Sequence changes in a minibinder against a RelE/ParE family toxin

The target was a type II toxin-antitoxin system RelE/ParE family toxin.

Target sequence: MASIIWTTLAKSDLKEIFKYIARDSLYYGESFVKKIQYETKKLKDFPKMGRIVPEFNDENLREIIFQNYRIIYKIRDEEVAILTIFHLARIIKFIK

Starting binder: NRREREALLMLKEVLRRIVESNVRQFASLARAAAEAGEITPEEAERKIRRFTEGQKRFLEYMNRKIGEALAAN

Predicted structure:
């Protein structure tokens, strides 16, 4: 069973995603954060359940796609580090 | 933490490759749509330029956040 670590960047990403969604609905923002945490918790038992990031092709760098977000993580020893979470293309459009 | 720093530096290259892949894939789809007559060639190239600019801004944004995270560690 692997431990789950969230990098400083990944924590910041989740906070910004929450803020974006909560502008419209606090409940949807909170619900989305809980769903992300639930999905990443599965990595404790199944660290290899995400696909290898195809752009980098390293067996220890993987991702889960959830509701158009890429959750990128790295496997090392008995640790899973959540590196970053971002929307496939949507955040870029709204940052403009 | 040295390991987090190494992972964040690696992530910069990973994100660059992701952006490049996204642009190539979008361009291929937009040009295919133009070839099929669904949009004009001019519309396809305009969409590709907008998408590419957005991907570049995303990469710049993420590189700033990674830099801030490296400085905090």
């Amino acid at each position: 069973m692997a431990s789950i670590i969230w990098t400083t960047l990944a924590k910041s990403d989740l906070k910004e995603i929450f803020k974006y969604i909560a502008r419209d609905s606090l409940y949807y923002g909170e619900s989305f954060v809980k769903k992300i945490q639930y999905e990443t918790k599965k990595l404790k038992d199944f660290p290899k359940m995400g696909r290898i990031v195809p752009e980098f092709n390293d067996e220890n760098l993987r991702e889960i796609i959830f509701q158009n977000y890429r959750i990128i993580y790295k496997i090392r020893d008995e640790e899973v580090a959540i590196l970053t979470i971002f929307h496939l293309a949507r955040i870029i459009k709204f940052i403009k | 933490n040295r390991r987090e720093r190494e992972a964040l530096l690696m992530l910069k290259e990973v994100l660059r490759r992701i952006v490049e892949s996204n642009v190539r894939q979008f361009a291929s789809l937009a040009r295919a749509a133009a070839e099929a007559g669904e949009i004009t060639p001019e519309e396809a190239e305009r969409k590709i330029r907008r998408f590419t600019e957005g991907q570049k801004r995303f990469l710049e944004y993420m590189n700033r956040k990674i830099g801030e995270a490296l400085a905090a560690n």

All structures and binding effects reported here were predicted by computation, not measured.

Design 1. With R to D at position 50 and G to D at position 54, the binder was predicted to hold the target about as firmly as before. In its second helix, R50 had only grazed target K96, and neither D50 nor the old G54 had a lasting contact. D54 formed a salt bridge with target R90 and lay against I92, to no net benefit. The starting binder remained the current lead.

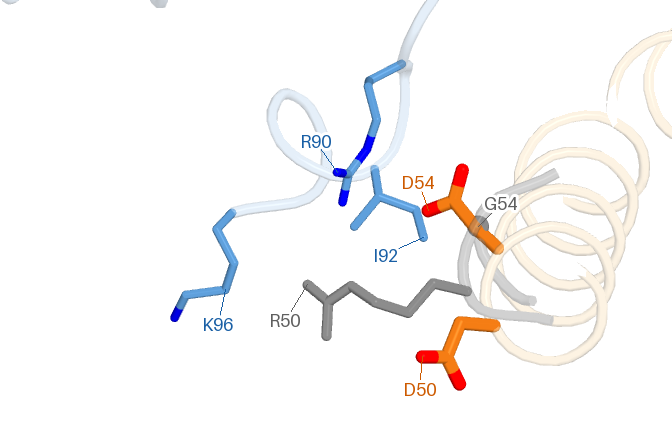
Binder G to D at position 54 and R to D at position 50 near target R90, I92 and K96, with old side chains gray, new ones orange and target residues blue. In every panel, a dashed line is a polar contact in that particular model; only those that persist from model to model count as bonds in the text.

Design 2. Where L to A at position 15 and F to N at position 58 were made, predicted affinity fell sharply. Binder L15 and F58, one from each helix, had both rested on target F86. The smaller replacements probably stripped hydrophobic cover from that ring, although the complex could not be modelled reliably enough to show it. Both changes were dropped.

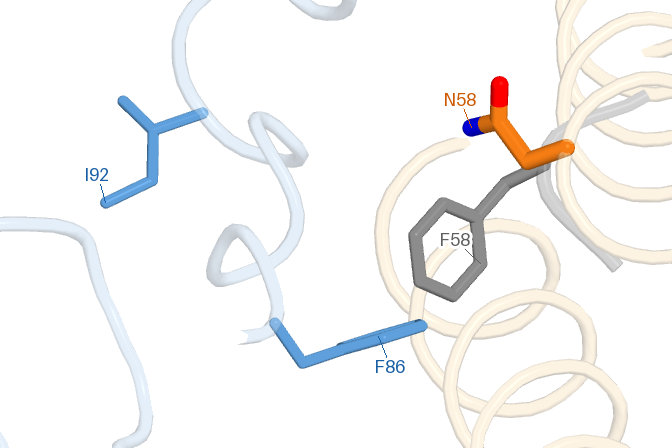
Binder F to N at position 58, with target F86 and I92.

Design 3. In our computational screen, M to E at position 10, I to M at position 18 and F to L at position 58 were together predicted to weaken binding greatly. Binder M10 had touched target F56 and K74, I18 had touched E55 and R70, and F58 had met F86. No dependable binding arrangement emerged, so the cause stayed open, though this was another large loss involving F58. None was kept.

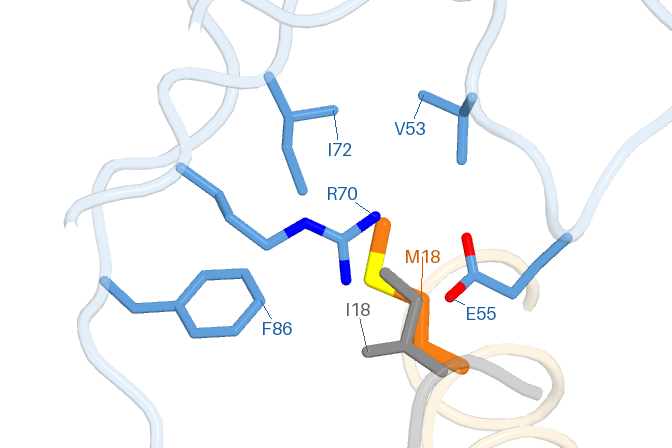
Binder I to M at position 18, with target V53, E55, R70, I72 and F86.

Design 4. With A to D at position 7 and M to Q at position 10, the modelled binder held the target more firmly. In its first helix, A7 had hardly reached target K74 and L83, whereas D7 formed salt bridges with K74 and R76 and sat against L83. Binder Q10 preserved methionine's contact with target F56 and hydrogen-bonded to K74. An acid and an amide plausibly suited this basic patch better than nonpolar groups. This became the current lead.

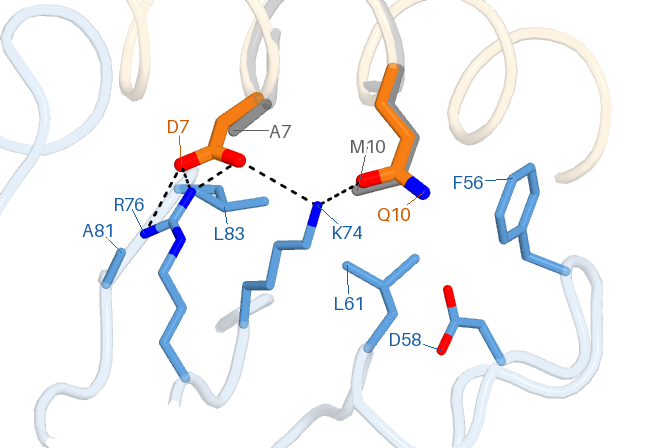
Binder M to Q at position 10 and A to D at position 7, with target F56, K74, R76 and L83.

Design 5. Where I to K at position 18 and K to N at position 65 were made, computed affinity slipped. Binder K18 formed salt bridges with target E55 and E63, but brought its positive charge near R51 and R70. Binder K65 had paired with target D13 and E16 and leaned on L9; the shorter, neutral N65 only brushed L9 and D13. Repulsion, lost charge pairing or both could have been responsible. The current lead stood.

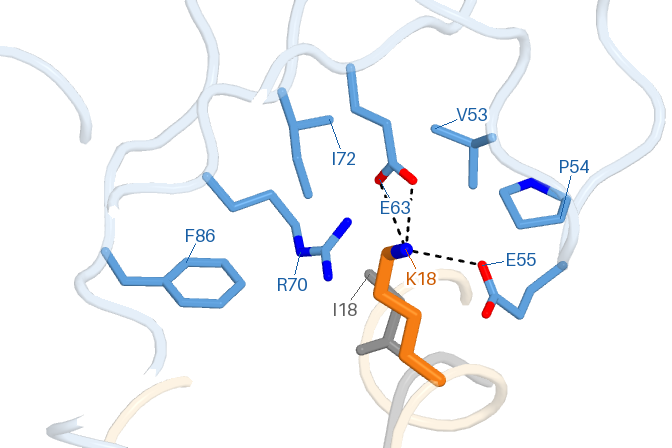
Binder I to K at position 18, with target E55, E63 and R70.

Design 6. E to Y at position 4 and M to K at position 62 were together predicted to strengthen binding. Binder Y4 gave up glutamate's hydrogen bonds to target T8, but spread over I5, T7, E79 and A81 and hydrogen-bonded to E79. Binder M62 had just skimmed target T84, while K62 hydrogen-bonded to it and formed a salt bridge with D13, a natural fit for a long, basic side chain. Binder Q25 and F26 also gained contact with target I91. Both changes entered the current lead.

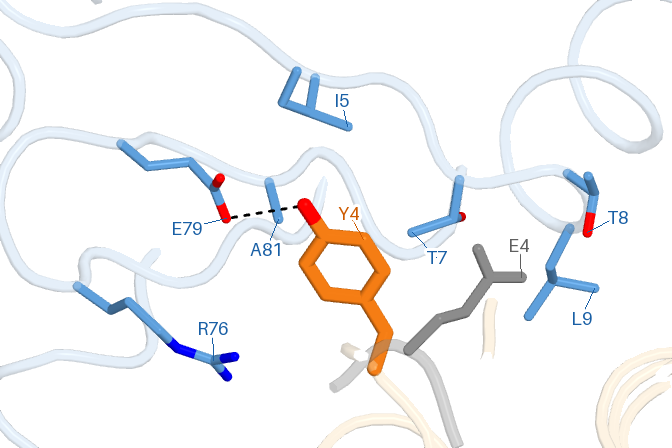
Binder E to Y at position 4, with target I5, T7, T8, E79 and A81.

Design 7. With L to P at position 8 and Q to N at position 10, the binder was expected to hold the target less firmly. P8 lost leucine's contact with target L9, and proline may also have disturbed the first helix. N10, one carbon shorter than glutamine, no longer engaged target F56 or K74. Nearby, binder Y4 let go of target E79 and A81. Neither change was retained.

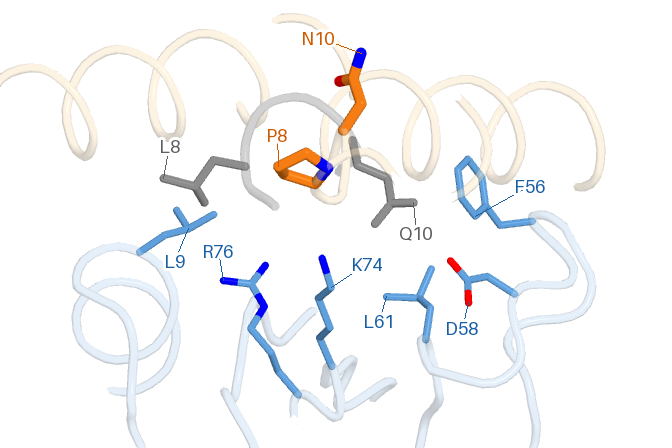
Binder Q to N at position 10 and L to P at position 8, with target L9, F56 and K74.

Design 8. Where Y to E at position 4, Q to R at position 55 and Y to H at position 61 were made, predicted affinity climbed. The restored binder E4 again hydrogen-bonded to the side chain and backbone of target T8. Binder R55 settled against target A89, and H61 hydrogen-bonded to E16; their predecessors had made only glancing contact. Binder K62 added a hydrogen bond to the backbone of target I85. Better polar pairing may have helped, though no change was tested alone. This became the current lead.

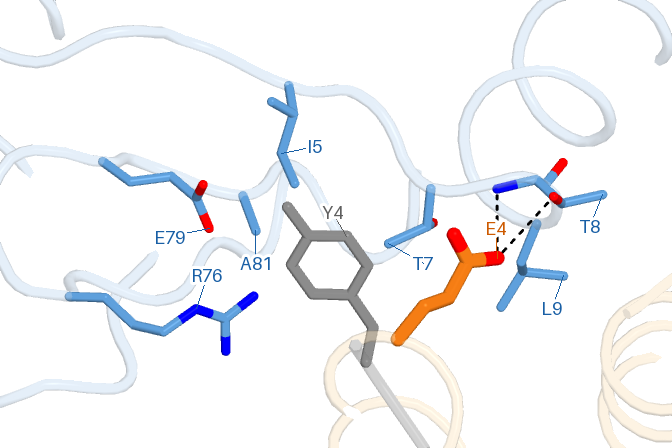
Binder Y to E at position 4, with target T7, T8, E79 and A81.

Design 9. In our screen, R to V at position 3 and R to L at position 55 were predicted to weaken binding. Binder V3 still touched target R76 and removed a pairing of like charges, but forfeited arginine's salt bridge with E79. Binder L55 lost hold of target A89, and binder N22, Q25 and F26 lost contacts with the A89 to I91 loop. The long arginines may have helped secure the edges of the interface, and both stayed in place.

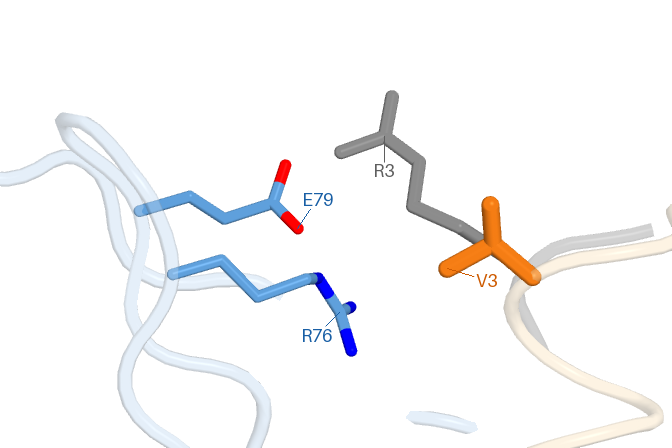
Binder R to V at position 3, with target R76 and E79.

Design 10. With R to L at position 17 and K to R at position 47, the modelled binder held the target about as firmly. L17 kept contact with target F56 but not E55, suggesting that the hydrocarbon portion of arginine had done the useful work. Binder R47 just grazed target F94, where lysine had made no regular contact. The current lead was unchanged.

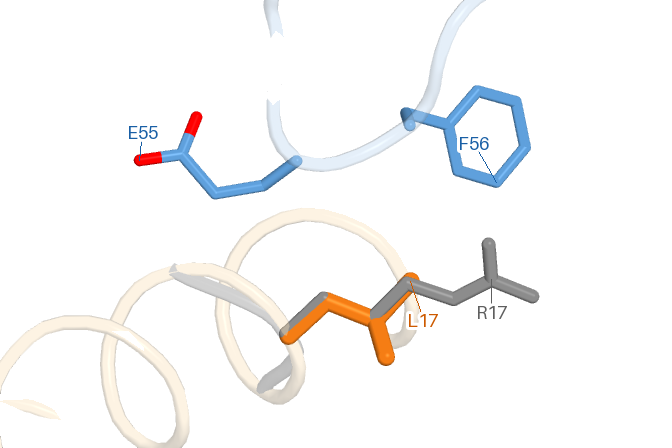
Binder R to L at position 17, with target E55 and F56.

Design 11. Where F to V at position 26 and K to D at position 47 were made, computed affinity was roughly preserved. Binder V26 still met target I91 and exchanged I95 for F94, which D47 also touched. The hydrophobic tail of the target appeared to accept a smaller nonpolar partner. Neither change was carried forward.

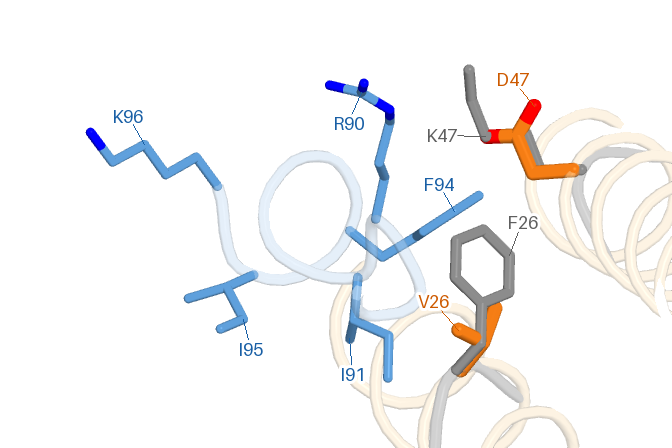
Binder F to V at position 26 and K to D at position 47, with target I91, F94 and I95.

Design 12. I to N at position 18 and Q to I at position 25 were together predicted to weaken binding. Binder N18 hydrogen-bonded to target E55 but lost isoleucine's contact with R70, while I25 met target I91 as glutamine had. Farther away, binder E4 lost its contacts with target T7 and T8. As in design 5, a new polar bond at position 18 accompanied a loss, hinting that nonpolar packing mattered more there. Both changes were discarded.

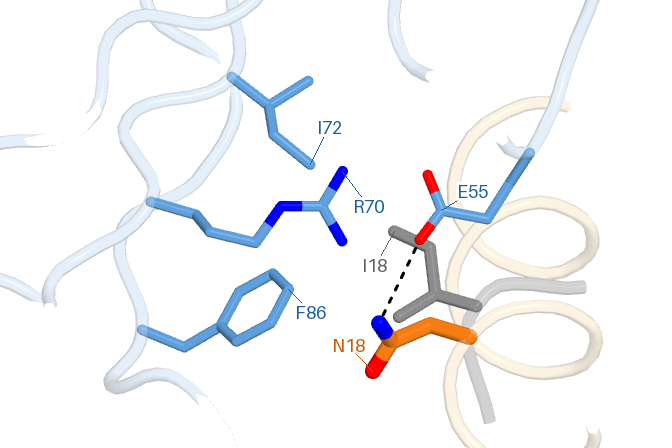
Binder I to N at position 18, with target E55, R70, I72 and F86.

Design 13. With R to F at position 3 and V to F at position 14, the binder was predicted to hold the target far less firmly. F3 stayed against target R76 but lost the salt bridge to E79. Binder V14 had touched target F56 and L61; F14 also reached V53, E55, I72 and F86. The added contacts did not account for the loss, though the ring may have crowded a site suited to valine, since binder I18 lost contact with target R70. The current lead stood.

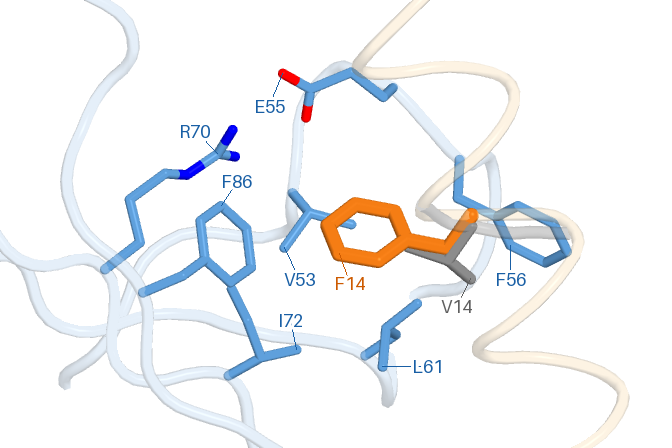
Binder V to F at position 14, with target V53, F56, L61, I72 and F86.

Design 14. Where N to F at position 22 and K to W at position 62 were made, predicted affinity dropped steeply. Binder F22 scarcely touched target A89, on which asparagine had rested. Binder W62 kept contact with target T84 and F86, but lost the D13 salt bridge and the hydrogen bond to the I85 backbone. Binder Q25 and F26 also left target I91. Lost charge pairing and added bulk were both plausible causes, and neither change was kept.

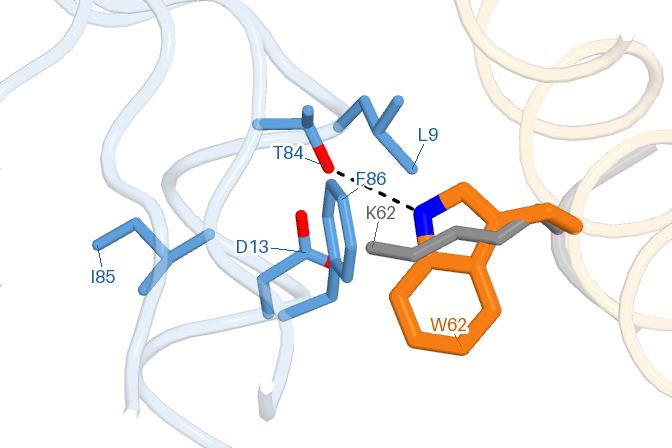
Binder K to W at position 62, with target D13, T84, I85 and F86.

Design 15. In our screen, E to W at position 4 and Q to L at position 25 were predicted to leave binding about the same. Binder W4 traded the hydrogen bonds to target T8 for packing against K74, R76, E79 and A81, while binder D7 and L11 lost contact with target L83. Binder L25 still met target I91. Gains and losses may have cancelled, and the current lead was retained.

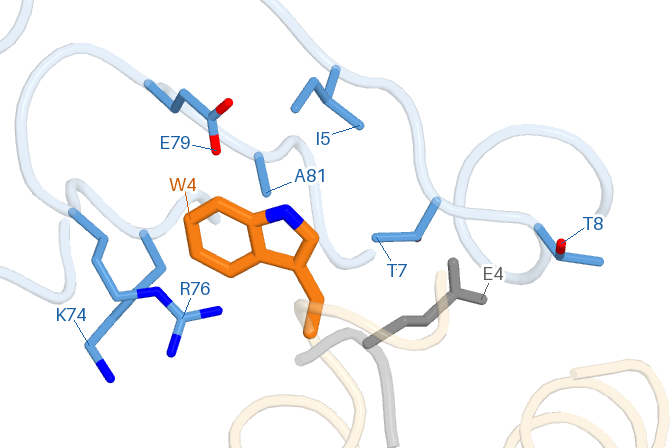
Binder E to W at position 4, with target T8, K74, R76, E79 and A81.

Design 16. With E to Q at position 38, I to M at position 39 and R to N at position 55, the modelled binder held the target less firmly. Positions 38 and 39, in the binder's loop, had no lasting target contact before or after, though they could have affected the fold. Binder N55 touched target I91 instead of A89, and binder N22, Q25 and F26 lost contacts with that loop, echoing design 9. The changes were dropped.

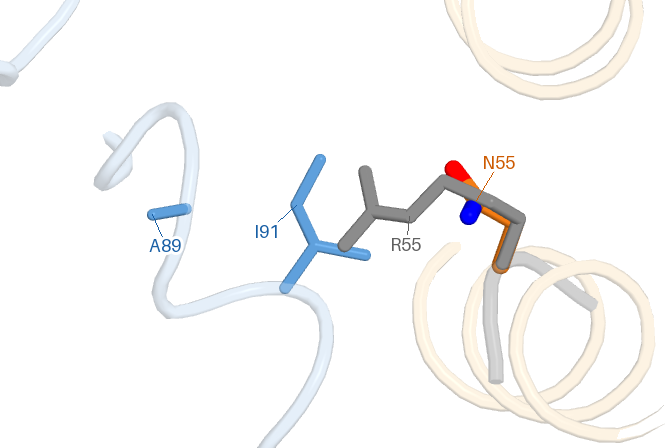
Binder R to N at position 55, with target A89 and I91.

Design 8 was the best overall, with a confidently modelled interface and predicted binding far stronger than at the start. It carried A to D at position 7, M to Q at position 10, Q to R at position 55, Y to H at position 61 and M to K at position 62.

Final binder: NRREREDLLQLKEVLRRIVESNVRQFASLARAAAEAGEITPEEAERKIRRFTEGRKRFLEHKNRKIGEALAAN

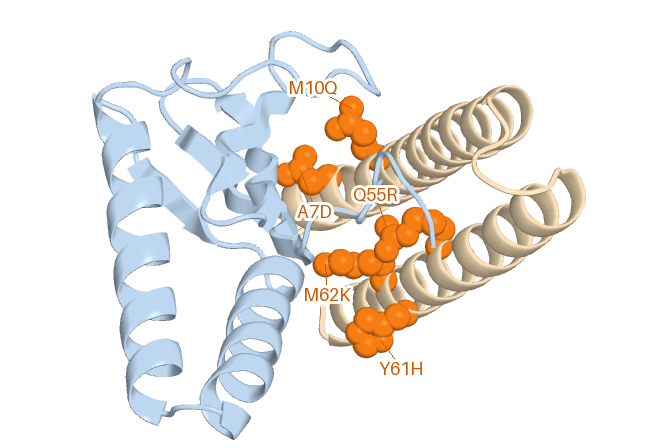
The final complex, with the target pale blue, the binder pale orange and side chains that differ from the start as orange spheres.

The predictions favored a hydrophobic centre flanked by matched polar groups, although changes always came in combination and individual roles remained inferences. In the centre, they favored binder L15 and F58 on target F86, a compact V14 on F56 and L61, nonpolar I18 beside E55 and R70, and leucines at positions 8 and 11 against L9 and L83. On one flank, the target's basic K74 and R76 suited an acid at binder position 7 and a full-length glutamine at position 10. On the other, the target's acidic D13 and E16 suited binder K62, K65 and the hydrogen-bonding H61. Arginines at binder positions 3 and 55 were favored near target E79 and A89, while positions 4, 17, 25, 26, 47, 50 and 54 appeared more tolerant.

The predictions argued against shrinking the side chains around target F86, placing large rings at binder positions 14, 22 or 62, making position 18 polar, putting proline in the first helix, or shortening the side chains at positions 10, 55 and 65.